The target is the DNA replication complex GINS family protein from Nitrososphaerota.

Target sequence: MSQPNPINISFLHTFILQESENEAIQKLDPNFYESLSKYIGDLKNEEYDGVEEKIKNSLLSMVTDIASLLLKLRLEKAISTGSDQSTLLDEEKYILDSQKEMEERKGIILSGILSGKTKLLESTTKNQKPQDD

Starting binder sequence: DLFAMGLKNFRIYLEAKPALAAAEADDEDDDDEDDEERRRRRRRRRKGREMLEEMGNDPIIQLFMRRYESSAQ

All structures and binding effects described here were predicted by computer, and none was measured in a laboratory.

## Step 1: L20→M + E54→M

The substitutions L20→M + E54→M were predicted to be tolerated, with no real gain or loss. In the binder's first helix, M20 kept leucine's contact with target I55 and also reached E52. In the second helix, M54 gave up glutamate's hydrogen bonds to target Y39 and the I9 backbone, touching only N8. The starting design remained the running best.

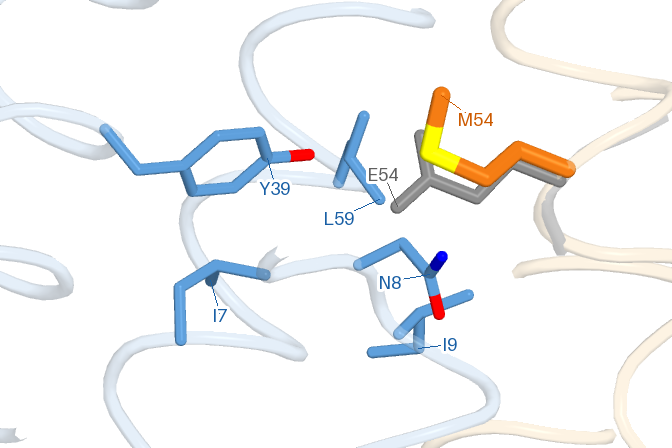
E54→M near target N8, I9 and Y39, with the old side chain in gray, the new one in orange and target residues in blue. In every panel, a dashed line is a polar contact in that particular model; the text follows the consensus of the predictions, so the two can differ.

## Step 2: E54→Q

With E54→Q alone, predicted affinity was essentially unchanged, and the substitution was not kept. Glutamine, a neutral counterpart of glutamate, still hydrogen-bonded to target Y39 but lost the contacts with N8, I9 and L59. The negative charge here appeared dispensable.

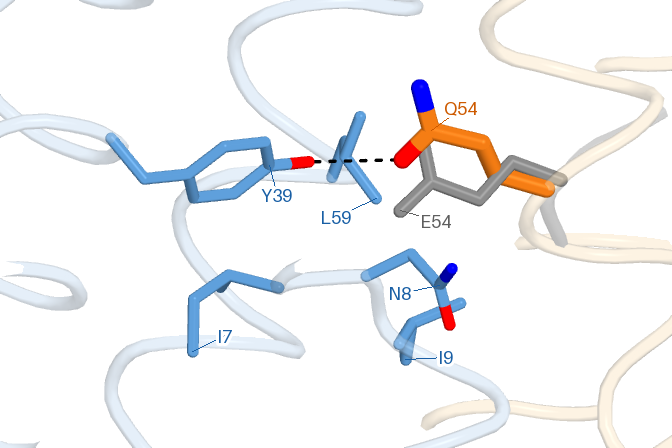
E54→Q beside target N8, I9, Y39 and L59.

## Step 3: M51→A

M51→A ranked worse than the running best and was dropped. From the binder's second helix, methionine had nestled among target Y48, I55, K56 and L59. With alanine, the complex could not be modelled reliably. A lone methyl group probably cannot cover this largely hydrophobic patch as a long, flexible side chain does.

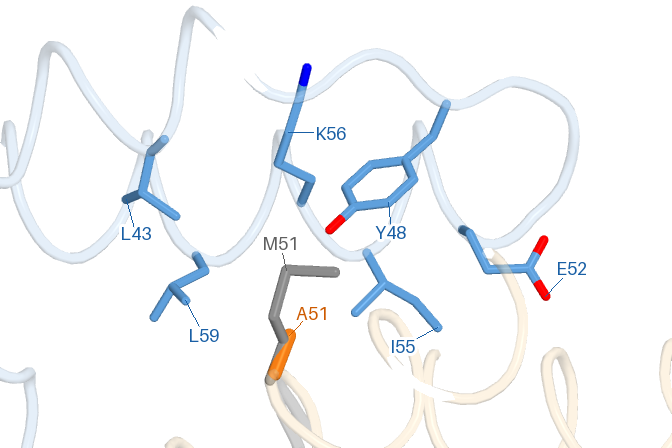
M51→A among target Y48, I55, K56 and L59.

## Step 4: M5→W + L20→W

M5→W + L20→W was predicted to destabilize the complex and was set aside. Both tryptophans widened the first helix's reach: W5 added target H13 to D65, I66 and L69, while W20 added V51 and E52 to I55. However, binder N9 lost its hydrogen bond to target H13. The bulky rings may have disturbed the fit, though neither could be blamed individually.

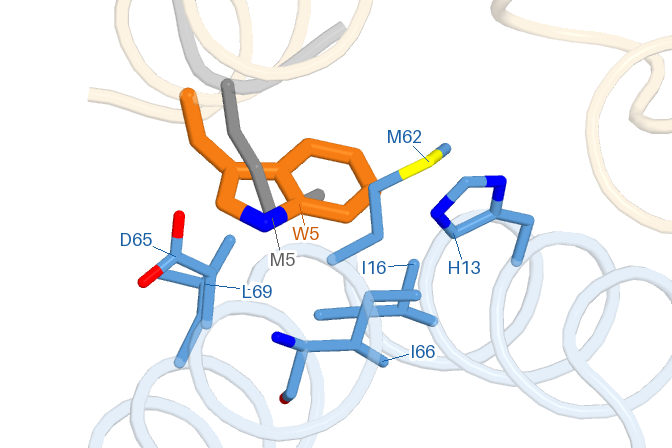
M5→W with target H13, D65, I66 and L69.

## Step 5: R44→L

R44→L ranked level with the running best, which stayed in place. Leucine, in the binder's second helix, still lay against target Y48 and E52 but could not form arginine's salt bridge to E52. Binder N9 also lost touch with target H13. Nonpolar contact seemed sufficient at position 44, perhaps because neighboring R45 still paired with E52.

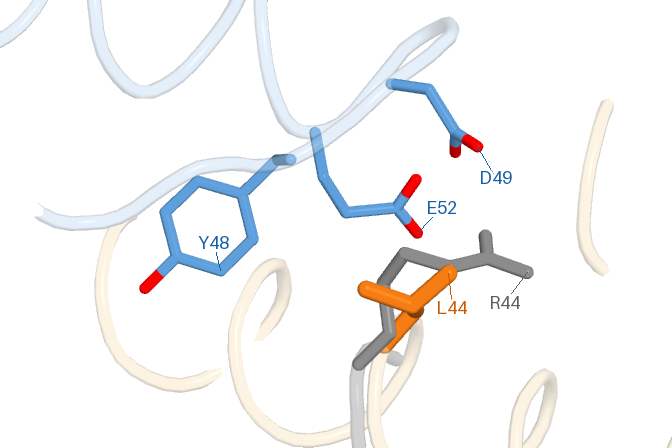
R44→L next to target Y48, D49 and E52.

## Step 6: M5→F + K8→L

The variant carrying M5→F + K8→L was expected to be a weaker binder and went no further. F5 retained target D65 but lost the hydrophobic I66 and L69, while L8 gave up lysine's salt bridge to D65 and found no lasting partner. Binder N9 and I12 also slipped away from target H13 and M62, respectively. Either substitution could have loosened the first helix.

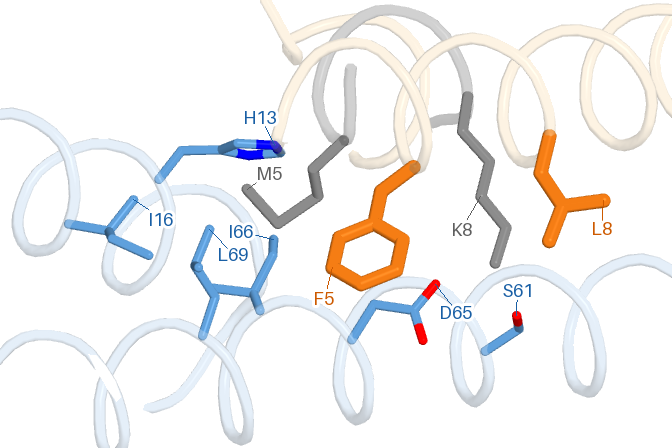
M5→F + K8→L facing target D65, I66 and L69.

## Step 7: D1→M + R45→Y

Predicted affinity was lower with D1→M + R45→Y, so neither was retained. The binder's first residue went from grazing target L69 to making no consistent contact. Y45 only brushed target E52, where arginine had formed a salt bridge.

The first helix also shifted its contacts. Binder N9, I12 and A16 gained target S58, K54 and I55, respectively, but binder L2 lost I16 and L17, and M5 lost I66. The broken charge pair and the lost hydrophobic contacts were both plausible causes.

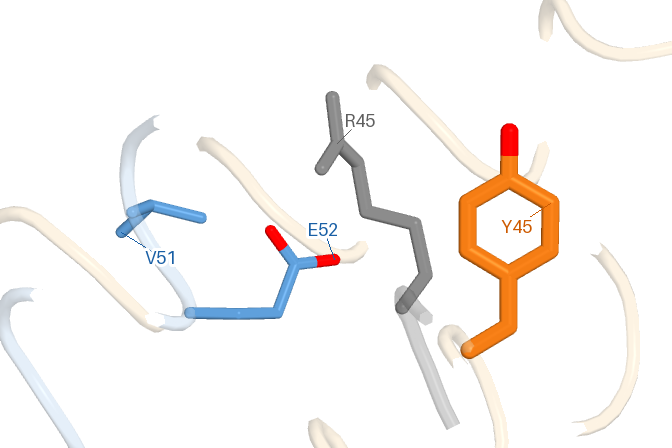
R45→Y near target V51 and E52.

## Step 8: R45→Q

On its own, R45→Q was predicted to be damaging and was rejected. Glutamine, shorter and uncharged, hardly reached target E52. New contacts from binder L20 to target E52 and from binder N57 to target S10 did not compensate. Together with the tyrosine variant, this suggested that position 45 needs to engage E52 firmly.

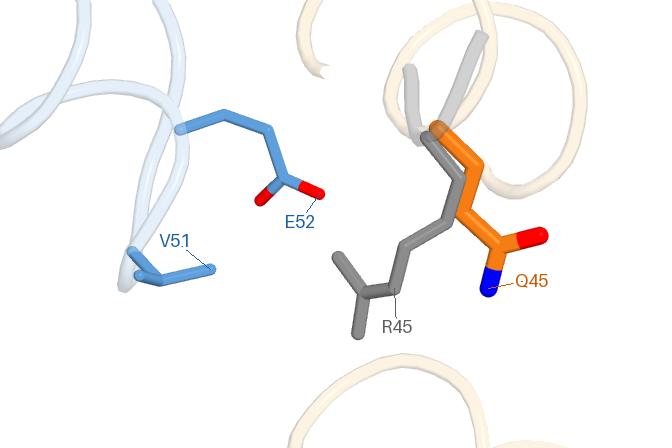
R45→Q beside target V51 and E52.

## Step 9: R44→M + L52→K

R44→M + L52→K ranked far worse and was discarded. No dependable arrangement of the complex emerged, so there were no new contacts to inspect. Binder R44 had bridged to target E52, while binder L52 had only skimmed target I55. Since leucine had been tolerated at 44, one possibility is that a charge at 52 upset the binder's own packing, but that substitution was never tested alone.

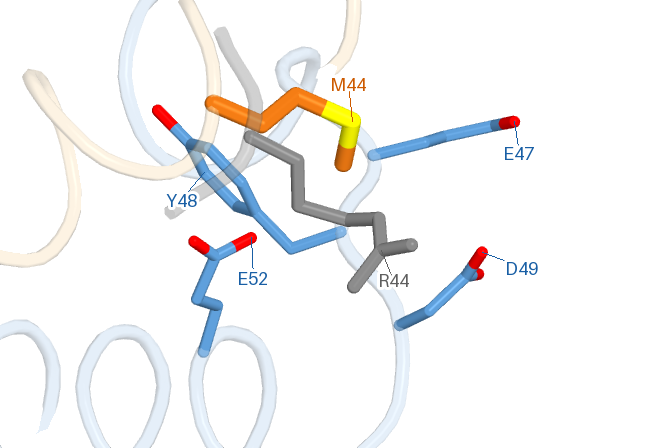
R44→M with target E47, Y48, D49 and E52.

## Step 10: E54→L

E54→L was predicted to be tolerated but brought no advantage and was not adopted. Leucine lost both of glutamate's hydrogen bonds and made only glancing contact with target I9. Binder N9 and P59 also let go of target H13 and S10, respectively. As with methionine and glutamine, the contacts at position 54 seemed to matter less than their appearance suggested.

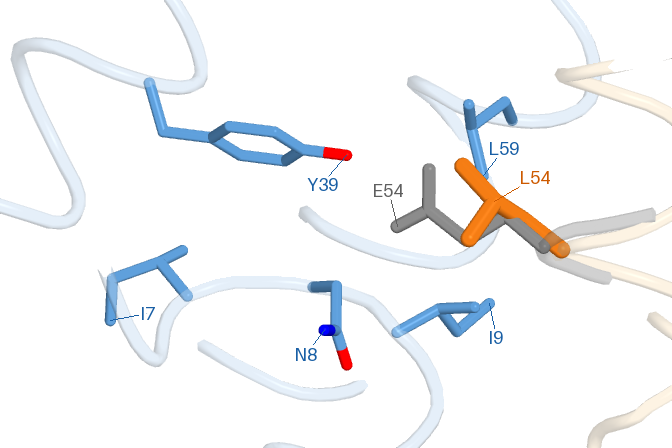
E54→L near target N8, I9, Y39 and L59.

## Step 11: P59→R

The predicted stability of the complex hardly moved with P59→R, leaving the running best as it was. At the start of the binder's third helix, proline had rested against target S10, whereas the longer arginine reached L17. Binder M55 meanwhile lost target L59. The exchange of contacts apparently came out even.

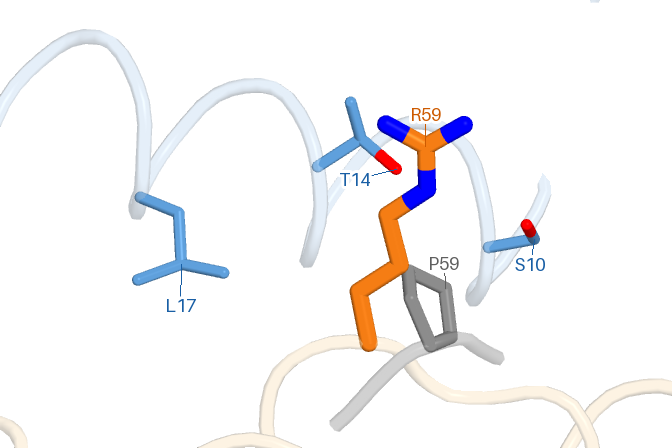
P59→R alongside target S10, T14 and L17.

## Step 12: I12→L + R45→H

I12→L + R45→H ranked about equal to the running best and was not carried forward. In the first helix, L12 touched target S58 and M62 just as isoleucine had, and binder K8 gained a hydrogen bond to target S61. H45 replaced the salt bridge to target E52 with a hydrogen bond while staying in close contact. That may explain why it fared better than glutamine or tyrosine, although L12 could have contributed.

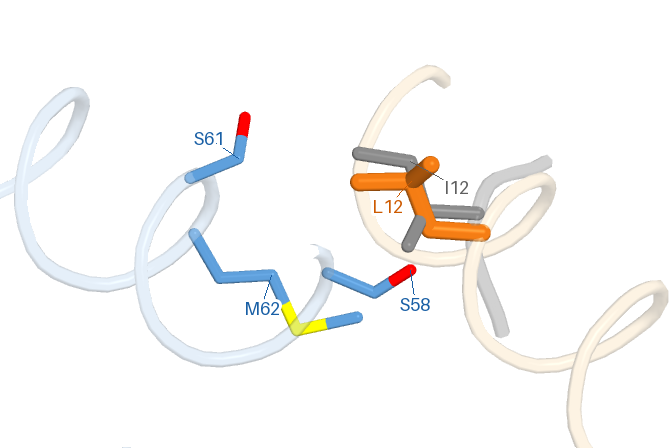
I12→L against target S58, S61 and M62.

## Step 13: N9→H

N9→H was predicted to be advantageous and became the running best. Asparagine, in the binder's first helix, had hydrogen-bonded to target H13 and touched M62. Histidine preserved both interactions, added a hydrogen bond to D65 and reached I66. Its compact ring has two nitrogens for hydrogen bonding and a flat face for packing, which probably suits this mixed polar and hydrophobic site.

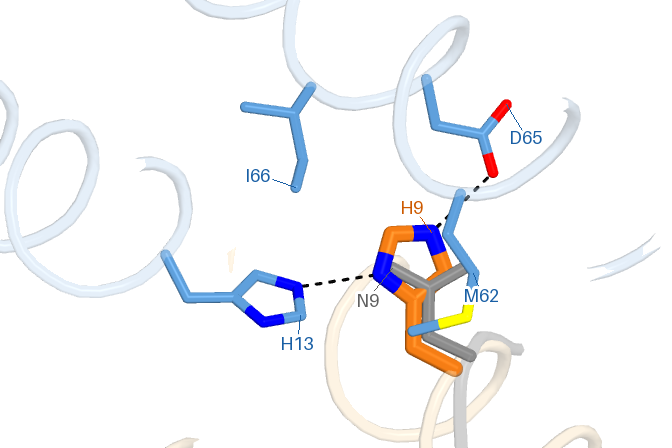
N9→H among target H13, M62, D65 and I66.

## Step 14: D58→S

Adding D58→S gave higher predicted affinity, and this design took over as the running best. Position 58 lies in the loop between the binder's second and third helices. Serine kept aspartate's hydrogen bond and close contact with target H13 but no longer touched S10, while binder P59 gained target H13 and T14. A smaller, neutral side chain may have let the loop settle more comfortably.

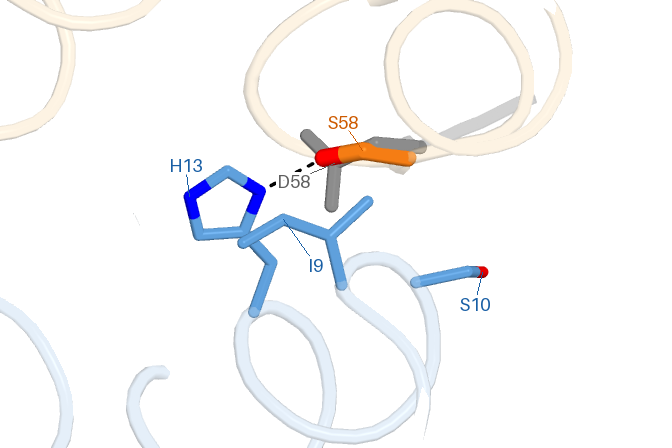
D58→S next to target I9, S10 and H13.

## Step 15: H9→Y + P59→T

H9→Y + P59→T was predicted to destabilize the complex severely and was abandoned. Y9 hydrogen-bonded to target S61 and D65 and still touched M62, but lost H13 and I66. Binder I12 also lost target M62. T59 hydrogen-bonded to target T14 and kept H13 and L17, while losing S10. Tyrosine may have been too long for histidine's niche, though the paired substitutions left the cause uncertain.

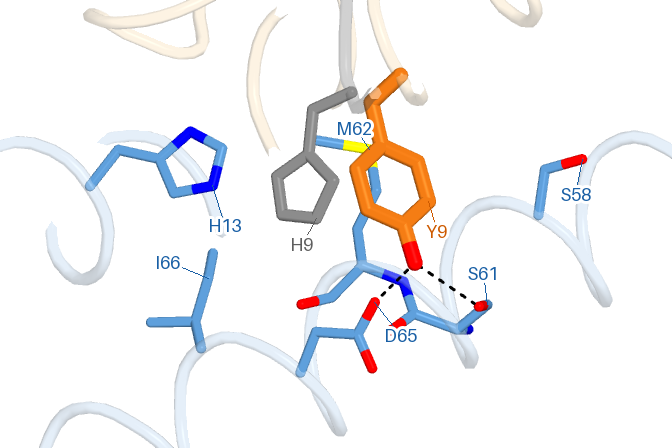
H9→Y with target H13, S61, M62, D65 and I66.

## Step 16: R44→K + I60→V

R44→K + I60→V ranked better, and both joined H9 and S58 in the running best. K44 stayed against target Y48 and formed salt bridges to both D49 and E52, where arginine had bridged only to E52. In the third helix, the smaller V60 kept target H13 but lost L17. Binder P59 lost target H13 and T14, and binder L52 lost target I55. The added charge pair is a plausible source of the gain, but neither substitution was tested separately.

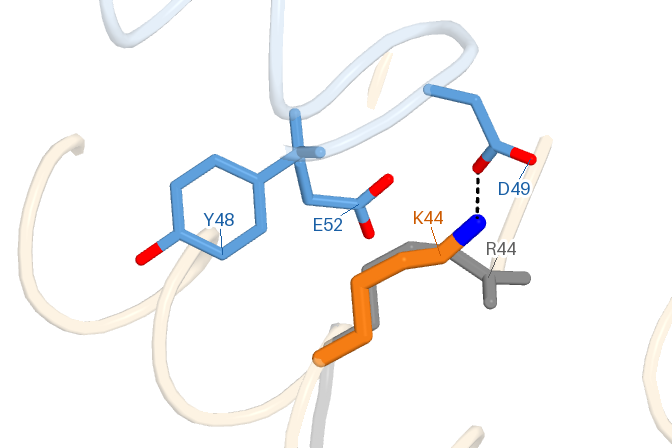
R44→K facing target Y48, D49 and E52.

## Step 17: S70→A

S70→A made no appreciable difference to predicted affinity and was left out. Near the end of the binder's third helix, neither serine nor alanine made a persistent contact with the target, so there was probably little to gain or lose.

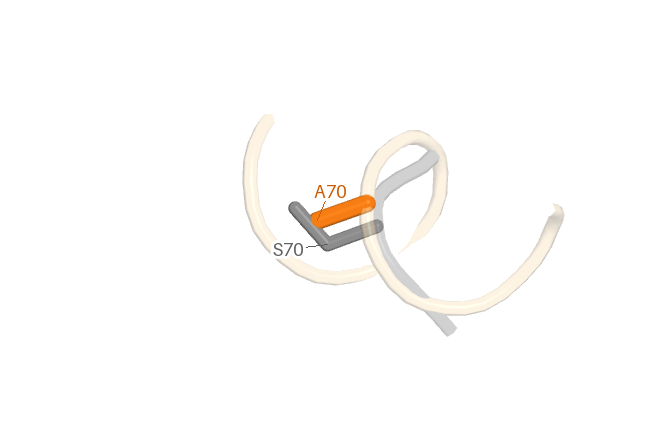
S70→A, with no target residue close enough to be drawn.

## Step 18: H9→K

With H9→K, the design was expected to be a much weaker binder, so histidine stayed. Lysine touched only target M62, losing I66 and the hydrogen bonds to H13 and D65. Despite its positive charge, it formed no salt bridge with D65. Other first-helix contacts were reshuffled, with binder I12 trading target M62 for S58. Like the tyrosine variant, this suggested that the site rewards histidine's particular shape and hydrogen-bonding geometry.

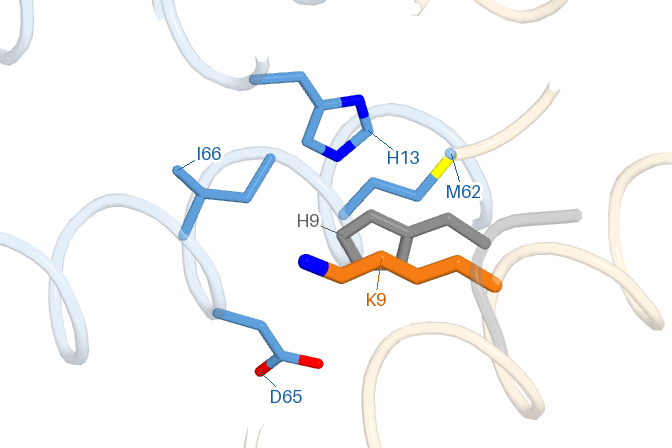
H9→K near target H13, M62, D65 and I66.

## Step 19: L2→E

L2→E was predicted to be tolerated and did not displace the running best. At the beginning of the binder's first helix, leucine had lain against target I16 and L17, whereas glutamate hydrogen-bonded to S20. This edge of the interface seemed to accept either a hydrophobic or a polar contact.

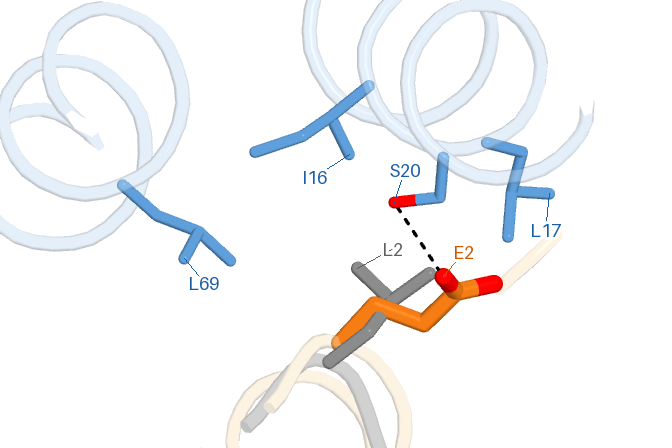
L2→E beside target I16, L17 and S20.

## The final design

The overall best came from step 16 and carried N9→H + R44→K + D58→S + I60→V. It ranked far better than the starting design, and its interface was predicted with confidence.

Final binder sequence: DLFAMGLKHFRIYLEAKPALAAAEADDEDDDDEDDEERRRRRRKRRKGREMLEEMGNSPVIQLFMRRYESSAQ

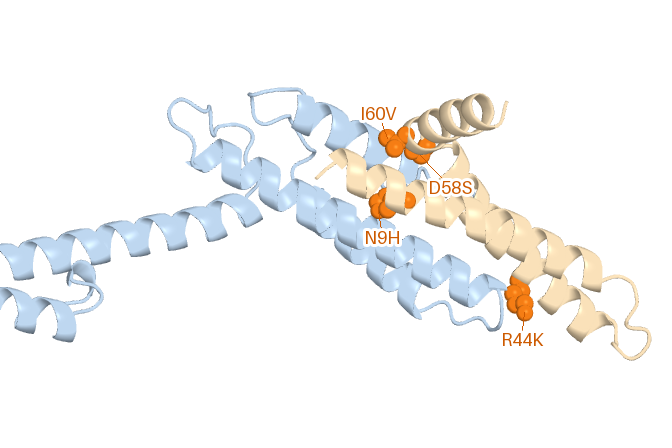
The final complex, with the target in pale blue, the binder in pale orange and side chains that differ from the start as orange spheres.

## What this target wants

The predictions favor histidine at binder position 9, linking target H13 and D65 while touching M62 and I66. Around it, the best design kept flexible M5 against target I66 and L69, K8 paired with D65, and an aliphatic residue at 12 against M62. A small, neutral hydrogen-bonding residue at binder position 58 was favored for engaging target H13.

Along the second helix, the predictions favor a long hydrophobic side chain at 51 to cover target Y48, I55 and L59. Position 45 appears to need a salt bridge or hydrogen bond to target E52. Lysine at 44 reached both target D49 and E52, although its predicted benefit came together with V60. Binder positions 2, 54 and 70 accepted the changes tried, and 59 accepted arginine.

The predictions argue against lysine at 9, alanine at 51 and glutamine at 45. Aromatic residues at 5, tyrosine at 9 or 45, and lysine at 52 also deserve caution, though each was tried only alongside another substitution.